Substitutions in a minibinder against a predicted transcriptional regulator

The target was a predicted transcriptional regulator from Pseudomonadota, possibly one domain of it.

Target sequence: MKNAEQSRCVIGIKGQTPDPDYPVDIWFDSLKSVTNVLSKENQQRLKVIAEQQPQSVTELAALTGRAVSNVSRTLKTLGKYNLVEMLSTKTMLSPKVIHQEFLVAVNNDK

Starting binder sequence: SEDLVDRIFDRLIEAGDSDYLAALFYRAYDPDDDEEERLEKAVDLLEEVIEYLAEQGNEELLKNASEAYDEVLEAYEEAAEQ

Predicted starting complex, target first:
Amino acid sequence: MKNAEQSRCVIGIKGQTPDPDYPVDIWFDSLKSVTNVLSKENQQRLKVIAEQQPQSVTELAALTGRAVSNVSRTLKTLGKYNLVEMLSTKTMLSPKVIHQEFLVAVNNDK
Amino acid sequence: SEDLVDRIFDRLIEAGDSDYLAALFYRAYDPDDDEEERLEKAVDLLEEVIEYLAEQGNEELLKNASEAYDEVLEAYEEAAEQ
């Protein structure tokens, strides 16, 4: 009961039969795509966002030492997989981490 | 290497109005776009940027954006002809 109420993200691989006890929140094409999106570098970017709470994409770029275009592409990818949400104001777009815990479910049933 | 649209927008963002331009770039970027689609969106986006900068009266950034527009439009027309 308590674990079912946590904001844990269950990740599944497309084409596999999900375990009904672990409904999939996000489907990825492959385990390789999971490791690419949740790479060590992207996990560090999520950590920077959660801990330093940058107020804009340009601030995040400065904090990570990367070009704004690079950071924007990463945020779009992470947002596509519901790992980050972008909060808009009239003048700024700021990232916020959605999930802090992940469970990757792999079922090799064929 | 370096994507043309990325290079152009990083240059404009460094020149000024960084938060506004970065938000526009983010909103337009789609990882599923091919090069032609990405160039087409960049042309449309730069038209919006040019209108905005003209209203602001920022003549230097407007000149930079107009030069960027011409470069992207040429690349888009080349991609569309292939």
């Amino acid at each position: 009961m308590k674990n079912a109420e946590q904001s844990r993200c269950v990740i599944g691989i497309k084409g596999q039969t999900p375990d009904p006890d672990y409904p999939v929140d996000i489907w990825f094409d492959s385990l390789k795509s999971v490791t690419n999106v949740l790479s060590k570098e992207n996990q560090q970017r999520l950590k920077v966002i959660a801990e330093q709470q940058p107020q804009s994409v340009t601030e995040l770029a400065a904090l990570t030492g990367r070009a704004v275009s690079n950071v924007s592409r990463t945020l779009k990818t992470l947002g596509k997989y519901n790992l980050v949400e972008m909060l808009s104001t009239k003048t700024m777009l700021s990232p916020k981490v959605i999930h802090q815990e992940f469970l990757v479910a792999v079922n090799n049933d064929k | 290497s370096e994507d043309l649209v990325d290079r152009i927008f990083d240059r404009l963002i460094e020149a000024g109005d960084s938060d506004y331009l970065a938000a526009l770039f983010y909103r337009a970027y789609d990882p599923d776009d091919d090069e032609e689609e990405r160039l087409e969106k960049a042309v449309d986006l730069l038209e919006e940027v040019i209108e905005y900068l003209a209203e602001q009266g920022n003549e230097e950034l407007l000149k930079n954006a107009s030069e960027a527009y011409d470069e992207v439009l040429e690349a888009y027309e080349e991609a569309a002809e292939q």

Nothing was tested at the bench, so all structures and effects on binding are computed predictions.

The first variant changed the binder's glutamate 2 to leucine and leucine 46 to isoleucine. Of the two designs, the better predicted binder was the starting one, which remained the template for further substitutions. Neither position, in the opening loop or helix 3, held a steady target contact before or after, so the contacts did not explain the drop.

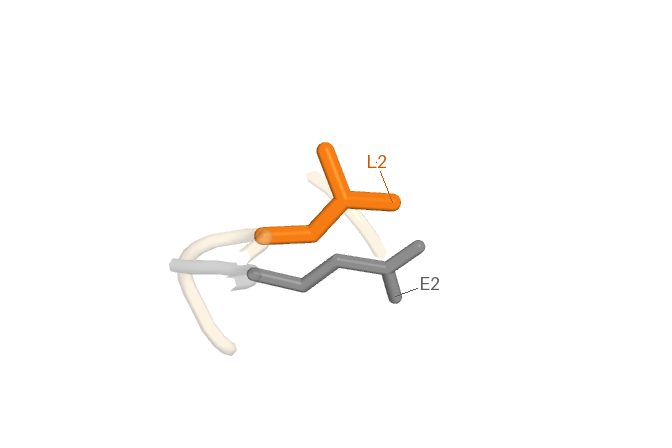
Glutamate 2 to leucine, with no target residue near enough to draw; close-ups show old side chains gray, new ones orange and target residues blue. The close-ups each come from a single predicted structure, whose polar contacts are dashed; the text counts only contacts that most of the models share.

The binder bearing leucine 73 to glutamate was predicted to perform about like the template, which was kept. This helix 4 position made no lasting target contact with either side chain, probably leaving the new charge little to affect.

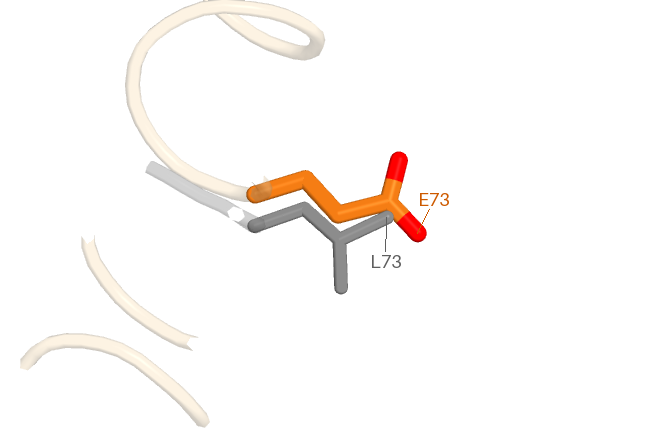
Leucine 73 to glutamate, with no target residue in drawing range.

Next came aspartate 3 to glutamate. What followed for predicted binding was impairment, and the template stayed. In the opening loop, Asp3 had formed a salt bridge with the target's Arg73. The longer Glu3 lost it, while the binder's Glu2 picked one up. With one bridge traded for another, the cause of the decline was unclear.

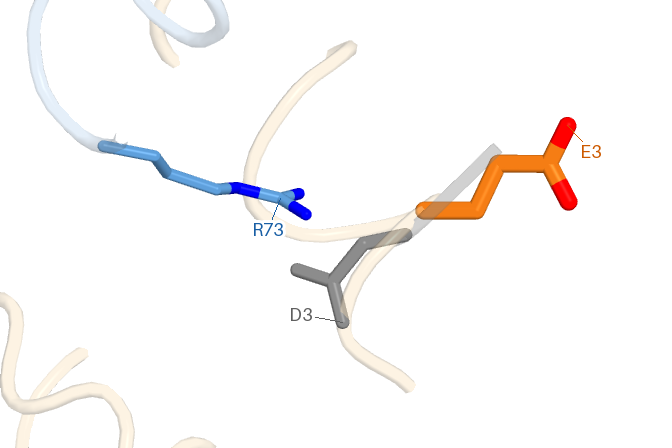
Aspartate 3 to glutamate, beside the target's Arg73.

Once alanine 23 to lysine and alanine 80 to lysine were made, the modelled interaction was strengthened, and this variant became the template. In helix 2, Ala23 had rested against the target's Leu93. Lys23 lay against both Met92 and Leu93 and hydrogen bonded to Ser88 and the backbone of Thr89, as suits a long hydrocarbon stem with a polar tip. The binder's Tyr20 also gained a backbone-to-backbone hydrogen bond with the target's Thr91. Position 80, in helix 4, stayed out of steady contact, so Lys23 looked the likelier contributor, though it was not tested alone.

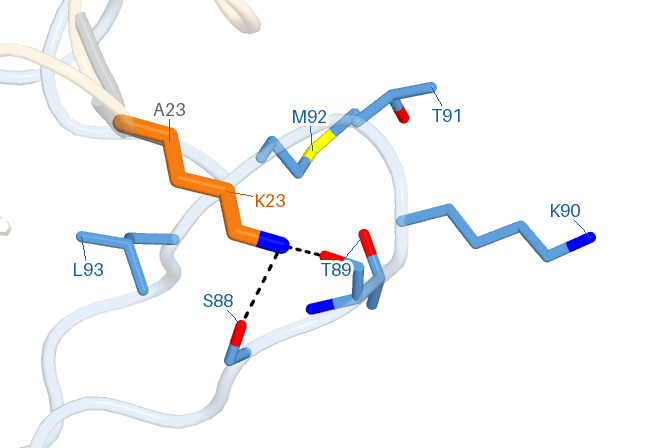
Alanine 23 to lysine, with target residues Ser88 through Leu93.

Between the template and a variant with alanine 22 to proline and tyrosine 26 to phenylalanine, the template was predicted to bind far better and was retained. In helix 2, Ala22 had only grazed the target's Val57, Thr58, Val68 and Ser72, whereas Pro22 pressed against Val68. Phe26 kept the tyrosine's contacts, but the binder's Asp19 lost its hydrogen bond to the target's Ser56. Proline may have distorted the helix, although a cost from the missing hydroxyl could not be excluded.

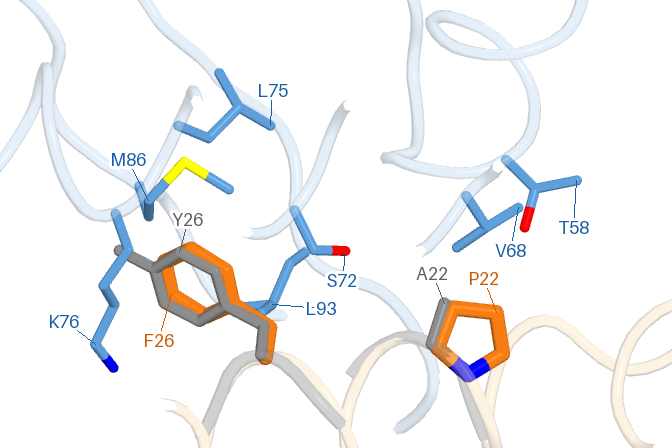
Alanine 22 to proline and tyrosine 26 to phenylalanine, with target residues including Val68, Ser72, Lys76 and Leu93.

The binder carrying phenylalanine 25 to valine badly underperformed the template in the prediction and was dropped. From helix 2, the Phe25 ring had covered the target's Ser69 and Ser72, while valine hardly reached Ser72. Small serines leave room for a broad ring to lie against their helix, and valine was probably too short to fill it.

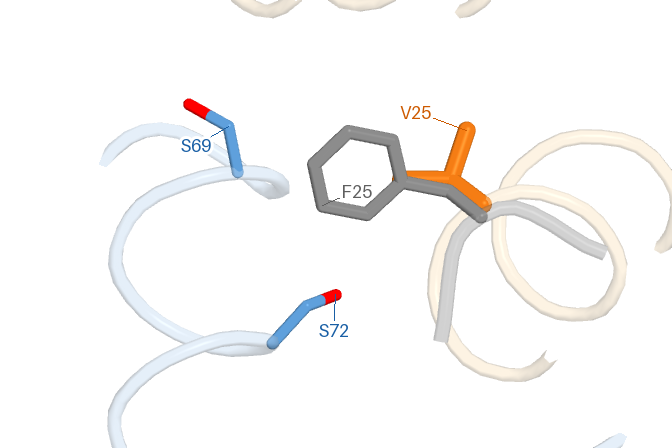
Phenylalanine 25 to valine, next to the target's Ser69 and Ser72.

Changing isoleucine 13 to serine impaired predicted binding, so the template stood. Ile13, in helix 1, had made a hydrophobic contact with the target's Val68, which serine only brushed. The binder's Ala22 gained contact with the target's Val57, and its Asp32 a salt bridge with the target's Lys80, but these apparently could not replace the nonpolar pairing.

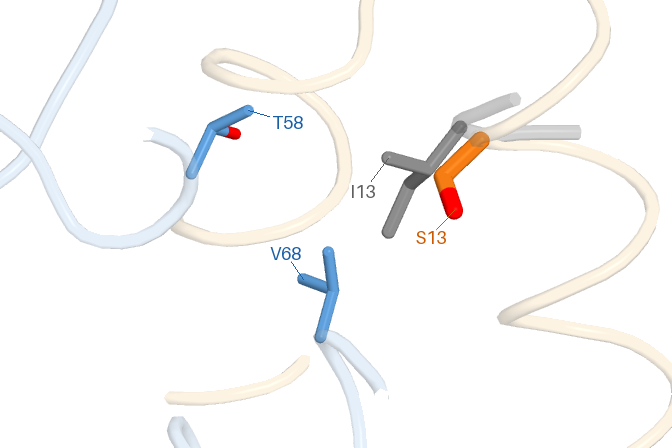
Isoleucine 13 to serine, with the target's Thr58 and Val68.

With tyrosine 20 to tryptophan, the computed interaction was undermined, and the substitution was discarded. The backbone hydrogen bond between this helix 2 residue and the target's Thr91 gave way to a marginal touch. A side chain can affect such a bond indirectly, and the larger ring may have shifted the backbones apart.

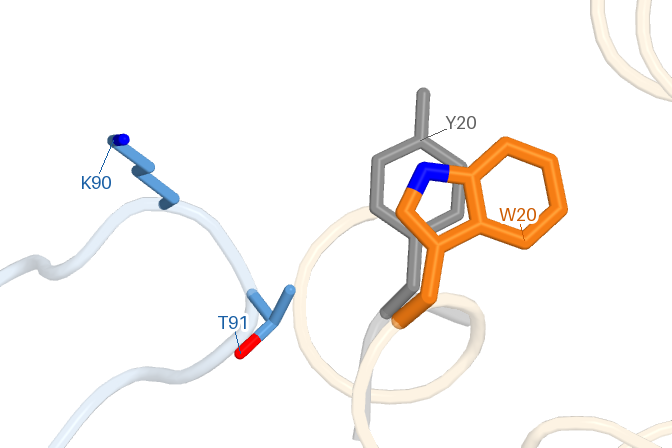
Tyrosine 20 to tryptophan, near the target's Lys90 and Thr91.

Another variant combined aspartate 6 to glutamate with aspartate 19 to valine. The template was by far the better predicted binder and stayed. Asp6, in helix 1, had touched the target's Ser69 and formed a salt bridge with Arg73. Asp19, in helix 2, had hydrogen bonded to the target's Ser56 and Thr58 and lain against Met92. The variant could not be placed reliably on the target. Glutamate keeps the charge, whereas a valine side chain cannot accept hydrogen bonds, making position 19 the likelier cause.

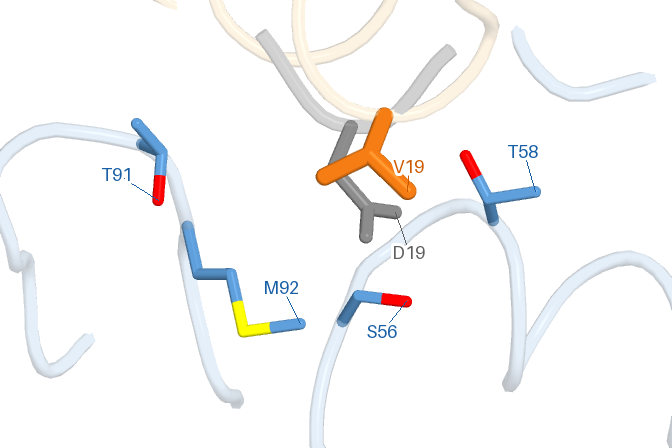
Aspartate 19 to valine, with the target's Ser56, Thr58, Thr91 and Met92.

The binder with aspartate 19 to methionine and tyrosine 29 to aspartate was predicted to fall far short of the template and was set aside. Its position on the target was again uncertain. Methionine is a poor partner for the hydroxyls that Asp19 had engaged. Tyr29, in the loop after helix 2, had lain along the target's Arg73 and Lys76, hydrogen bonding to the first and, through backbone, to the second. Either substitution could have been responsible.

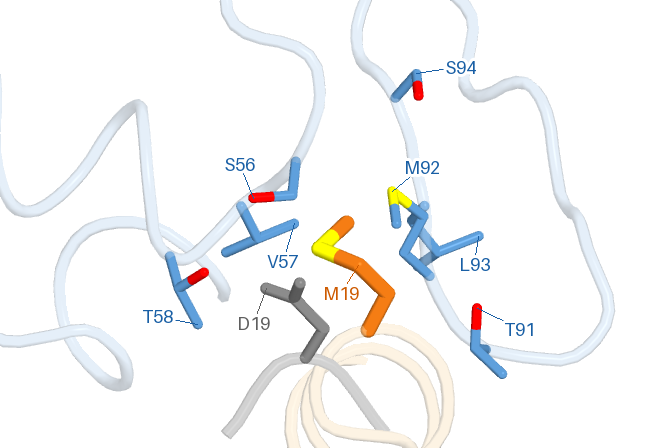
Aspartate 19 to methionine, laid onto the earlier design's pose, with target residues including Ser56, Thr58 and Met92.

The binder was then changed by serine 18 to threonine and aspartate 32 to tyrosine. Severe impairment of predicted binding followed, and neither was kept. In helix 2, Thr18 skimmed the target's Thr58 as serine had. In the following loop, Tyr32 hydrogen bonded to the target's Lys80, which Asp32 had only approached, while the binder's Asp3 lost its bridge to the target's Arg73. These modest changes did not readily explain so large a drop.

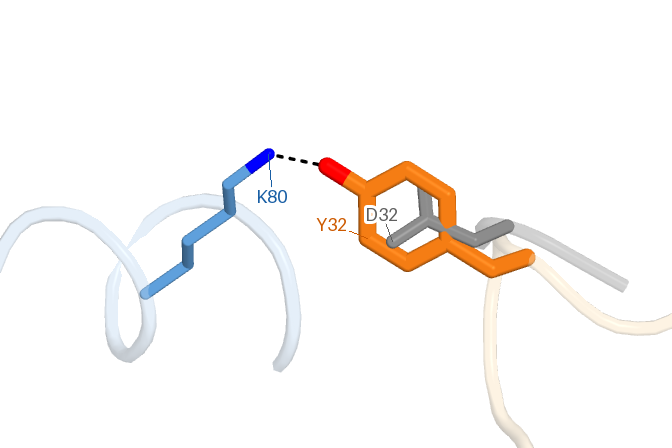
Aspartate 32 to tyrosine, beside the target's Lys80.

After tyrosine 26 to glutamate, the modelled interaction was greatly undermined, leaving the template in place. Tyr26 had sat among the target's Ser72, Leu75, Lys76, Met86 and Leu93, with a backbone hydrogen bond to Lys76. The variant had no trustworthy bound arrangement. Putting a charge where a ring had covered leucines and methionine probably disrupted the main hydrophobic patch.

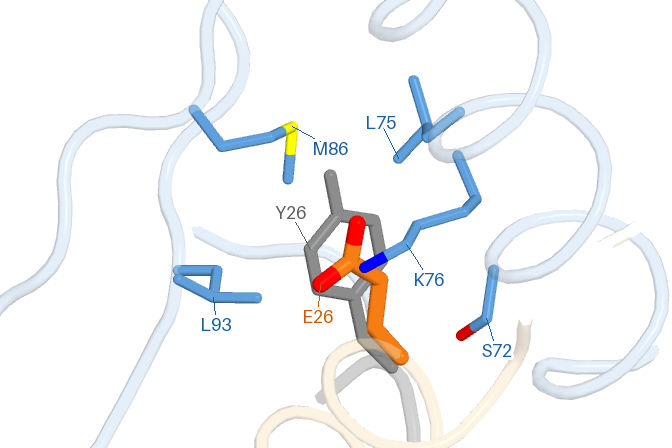
Tyrosine 26 to glutamate, among the target's Ser72, Leu75, Lys76, Met86 and Leu93.

Of the template and the alanine 22 to methionine variant, the much better predicted binder was the template, which carried on. Met22 made fuller contact with the target's Val57, Val68 and Ser72, and the binder's Asp32 bridged to the target's Lys80. However, the binder's Asp19 lost its hydrogen bonds to Ser56 and Thr58, and its Tyr20 lost the one to Thr91. The extra bulk seemed to wedge this end of helix 2 away from the target.

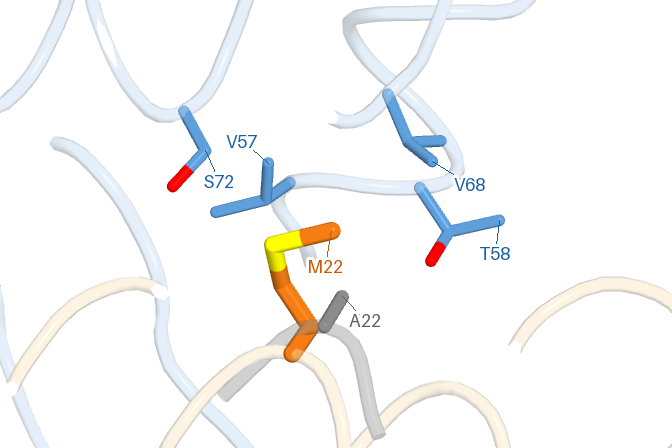
Alanine 22 to methionine, with the target's Val57, Thr58, Val68 and Ser72.

The binder bearing glutamate 2 to leucine and glutamate 40 to lysine underperformed the template in the model and was not adopted. Neither the loop position nor the one in helix 3 had a steady target contact before or after. Making the binder less negative might matter opposite a site with arginine and lysines, but the contacts offered no explanation.

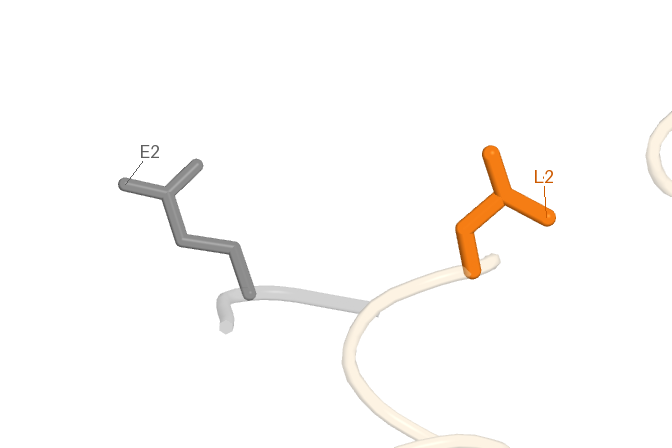
Glutamate 2 to leucine, with the old binder laid onto the new pose and no target residue near enough to draw.

Aspartate 19 to glutamine brought a large impairment in predicted binding, and the template was unchanged. Gln19 still met the target's Met92 but bonded to neither Ser56 nor Thr58. Polarity alone appeared insufficient, suggesting that those two hydroxyls suited a short, charged carboxylate.

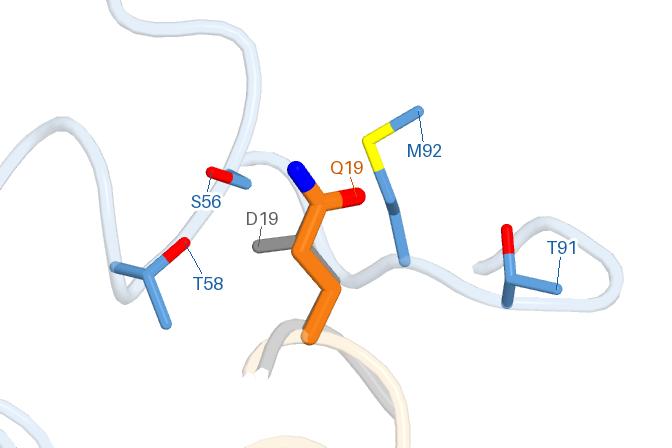
Aspartate 19 to glutamine, with the target's Ser56, Thr58, Thr91 and Met92.

Once lysine 23 to alanine and phenylalanine 25 to tryptophan were made, the predicted interaction was weakened, so both were left behind. Ala23 kept contact with the target's Met92 but lost Leu93 and the hydrogen bonds to Ser88 and Thr89. Trp25 covered the target's Ser69 and Ser72 and also reached Arg73. The result fitted a useful role for Lys23, though the tryptophan's own effect remained unknown.

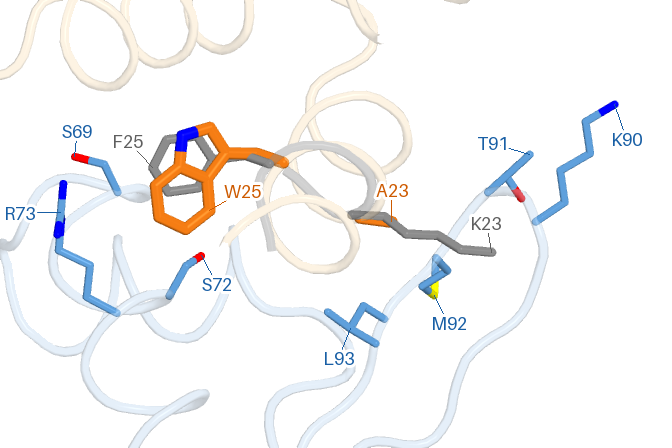
Lysine 23 to alanine and phenylalanine 25 to tryptophan, with target residues including Ser69, Ser72, Arg73, Met92 and Leu93.

Set against the serine 18 to valine variant, the template was expected to bind far better and was kept. Ser18 had made only slight contact with the target's Thr58, yet the variant could not be positioned with confidence. Valine and the earlier threonine both branch close to the backbone, which may suit the start of helix 2 poorly. The contacts alone did not settle it.

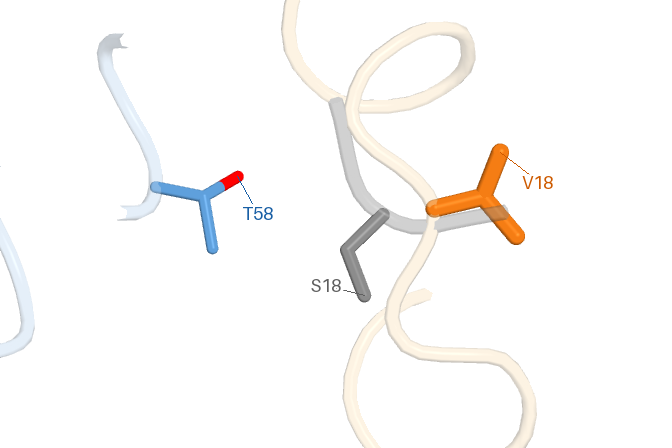
Serine 18 to valine, beside the target's Thr58.

The binder with tyrosine 20 to phenylalanine and arginine 38 to lysine was predicted to perform far below the template and was passed over. Phe20 preserved the backbone bond to the target's Thr91. In helix 3, Arg38 had been close to the like charge of the target's Arg73, while Lys38 made no steady contact. Nothing in these contacts accounted for the loss.

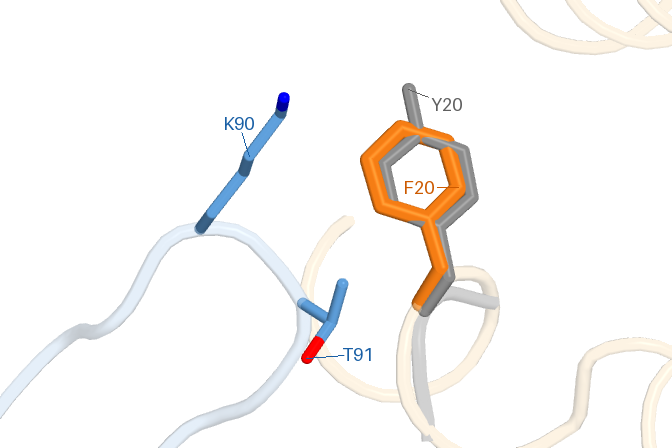
Tyrosine 20 to phenylalanine, near the target's Lys90 and Thr91.

The binder was then changed by aspartate 6 to glutamate alone. What followed for predicted binding was enhancement, and this variant became the template. Glu6 kept the contact with the target's Ser69 and the salt bridge with Arg73. The binder's Asp3 and Tyr29 let go of that arginine, while its Pro31 settled against the target's Arg73 and Lys76 and its Asp30 bridged to Lys80. The longer side chain may have let the loop after helix 2 seat differently. The result also pointed to Val19 as the problem in the earlier pairing.

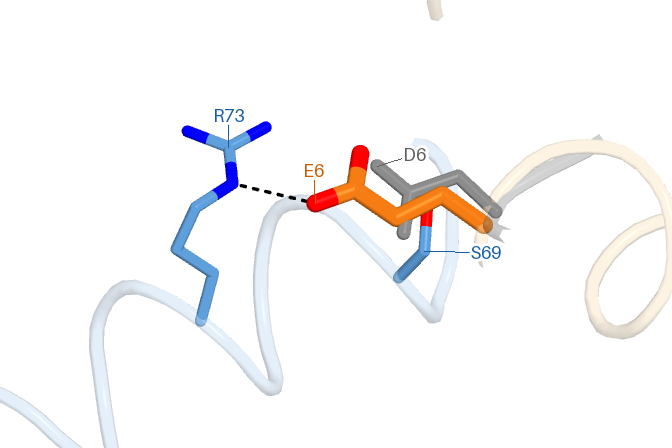
Aspartate 6 to glutamate, with the target's Ser69 and Arg73.

That last variant was the best overall, carrying aspartate 6 to glutamate, alanine 23 to lysine and alanine 80 to lysine. It was predicted to bind far better than the starting design, with a confidently modelled interface.

Final binder sequence: SEDLVERIFDRLIEAGDSDYLAKLFYRAYDPDDDEEERLEKAVDLLEEVIEYLAEQGNEELLKNASEAYDEVLEAYEEAKEQ

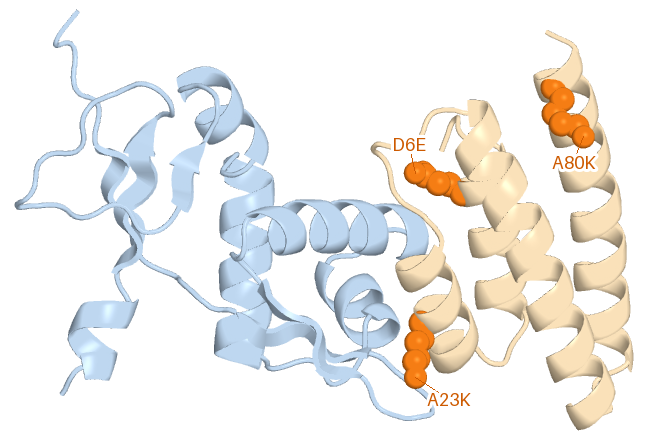
The final complex, with the target pale blue, the binder pale orange and side chains that differ from the start as orange spheres.

For this target, the predictions favored a nonpolar center on the binder: Tyr26 against the target's Leu75, Met86 and Leu93, Phe25 over Ser69 and Ser72, and Ile13 against Val68. At one edge they favored the short carboxylate of Asp19 for the target's Ser56 and Thr58, Tyr20 with its backbone bond to Thr91, and a long, polar-tipped Lys23 for the stretch from Ser88 to Leu93. Small Ser18 and Ala22 were preferred nearby.

Opposite the target's basic residues, the best design placed acids, with Glu6 at Arg73 and Asp30 and Asp32 at Lys80. Its Asp10 hydrogen bonded to the target's Ser69, although positions 10 and 30 were never varied. The predictions argued against charge at binder position 26, shrinking 13 or 25, enlarging 22, branching at 18 and replacing Asp19. Added contacts were a poor guide by themselves, particularly when they came at the expense of existing hydrogen bonds.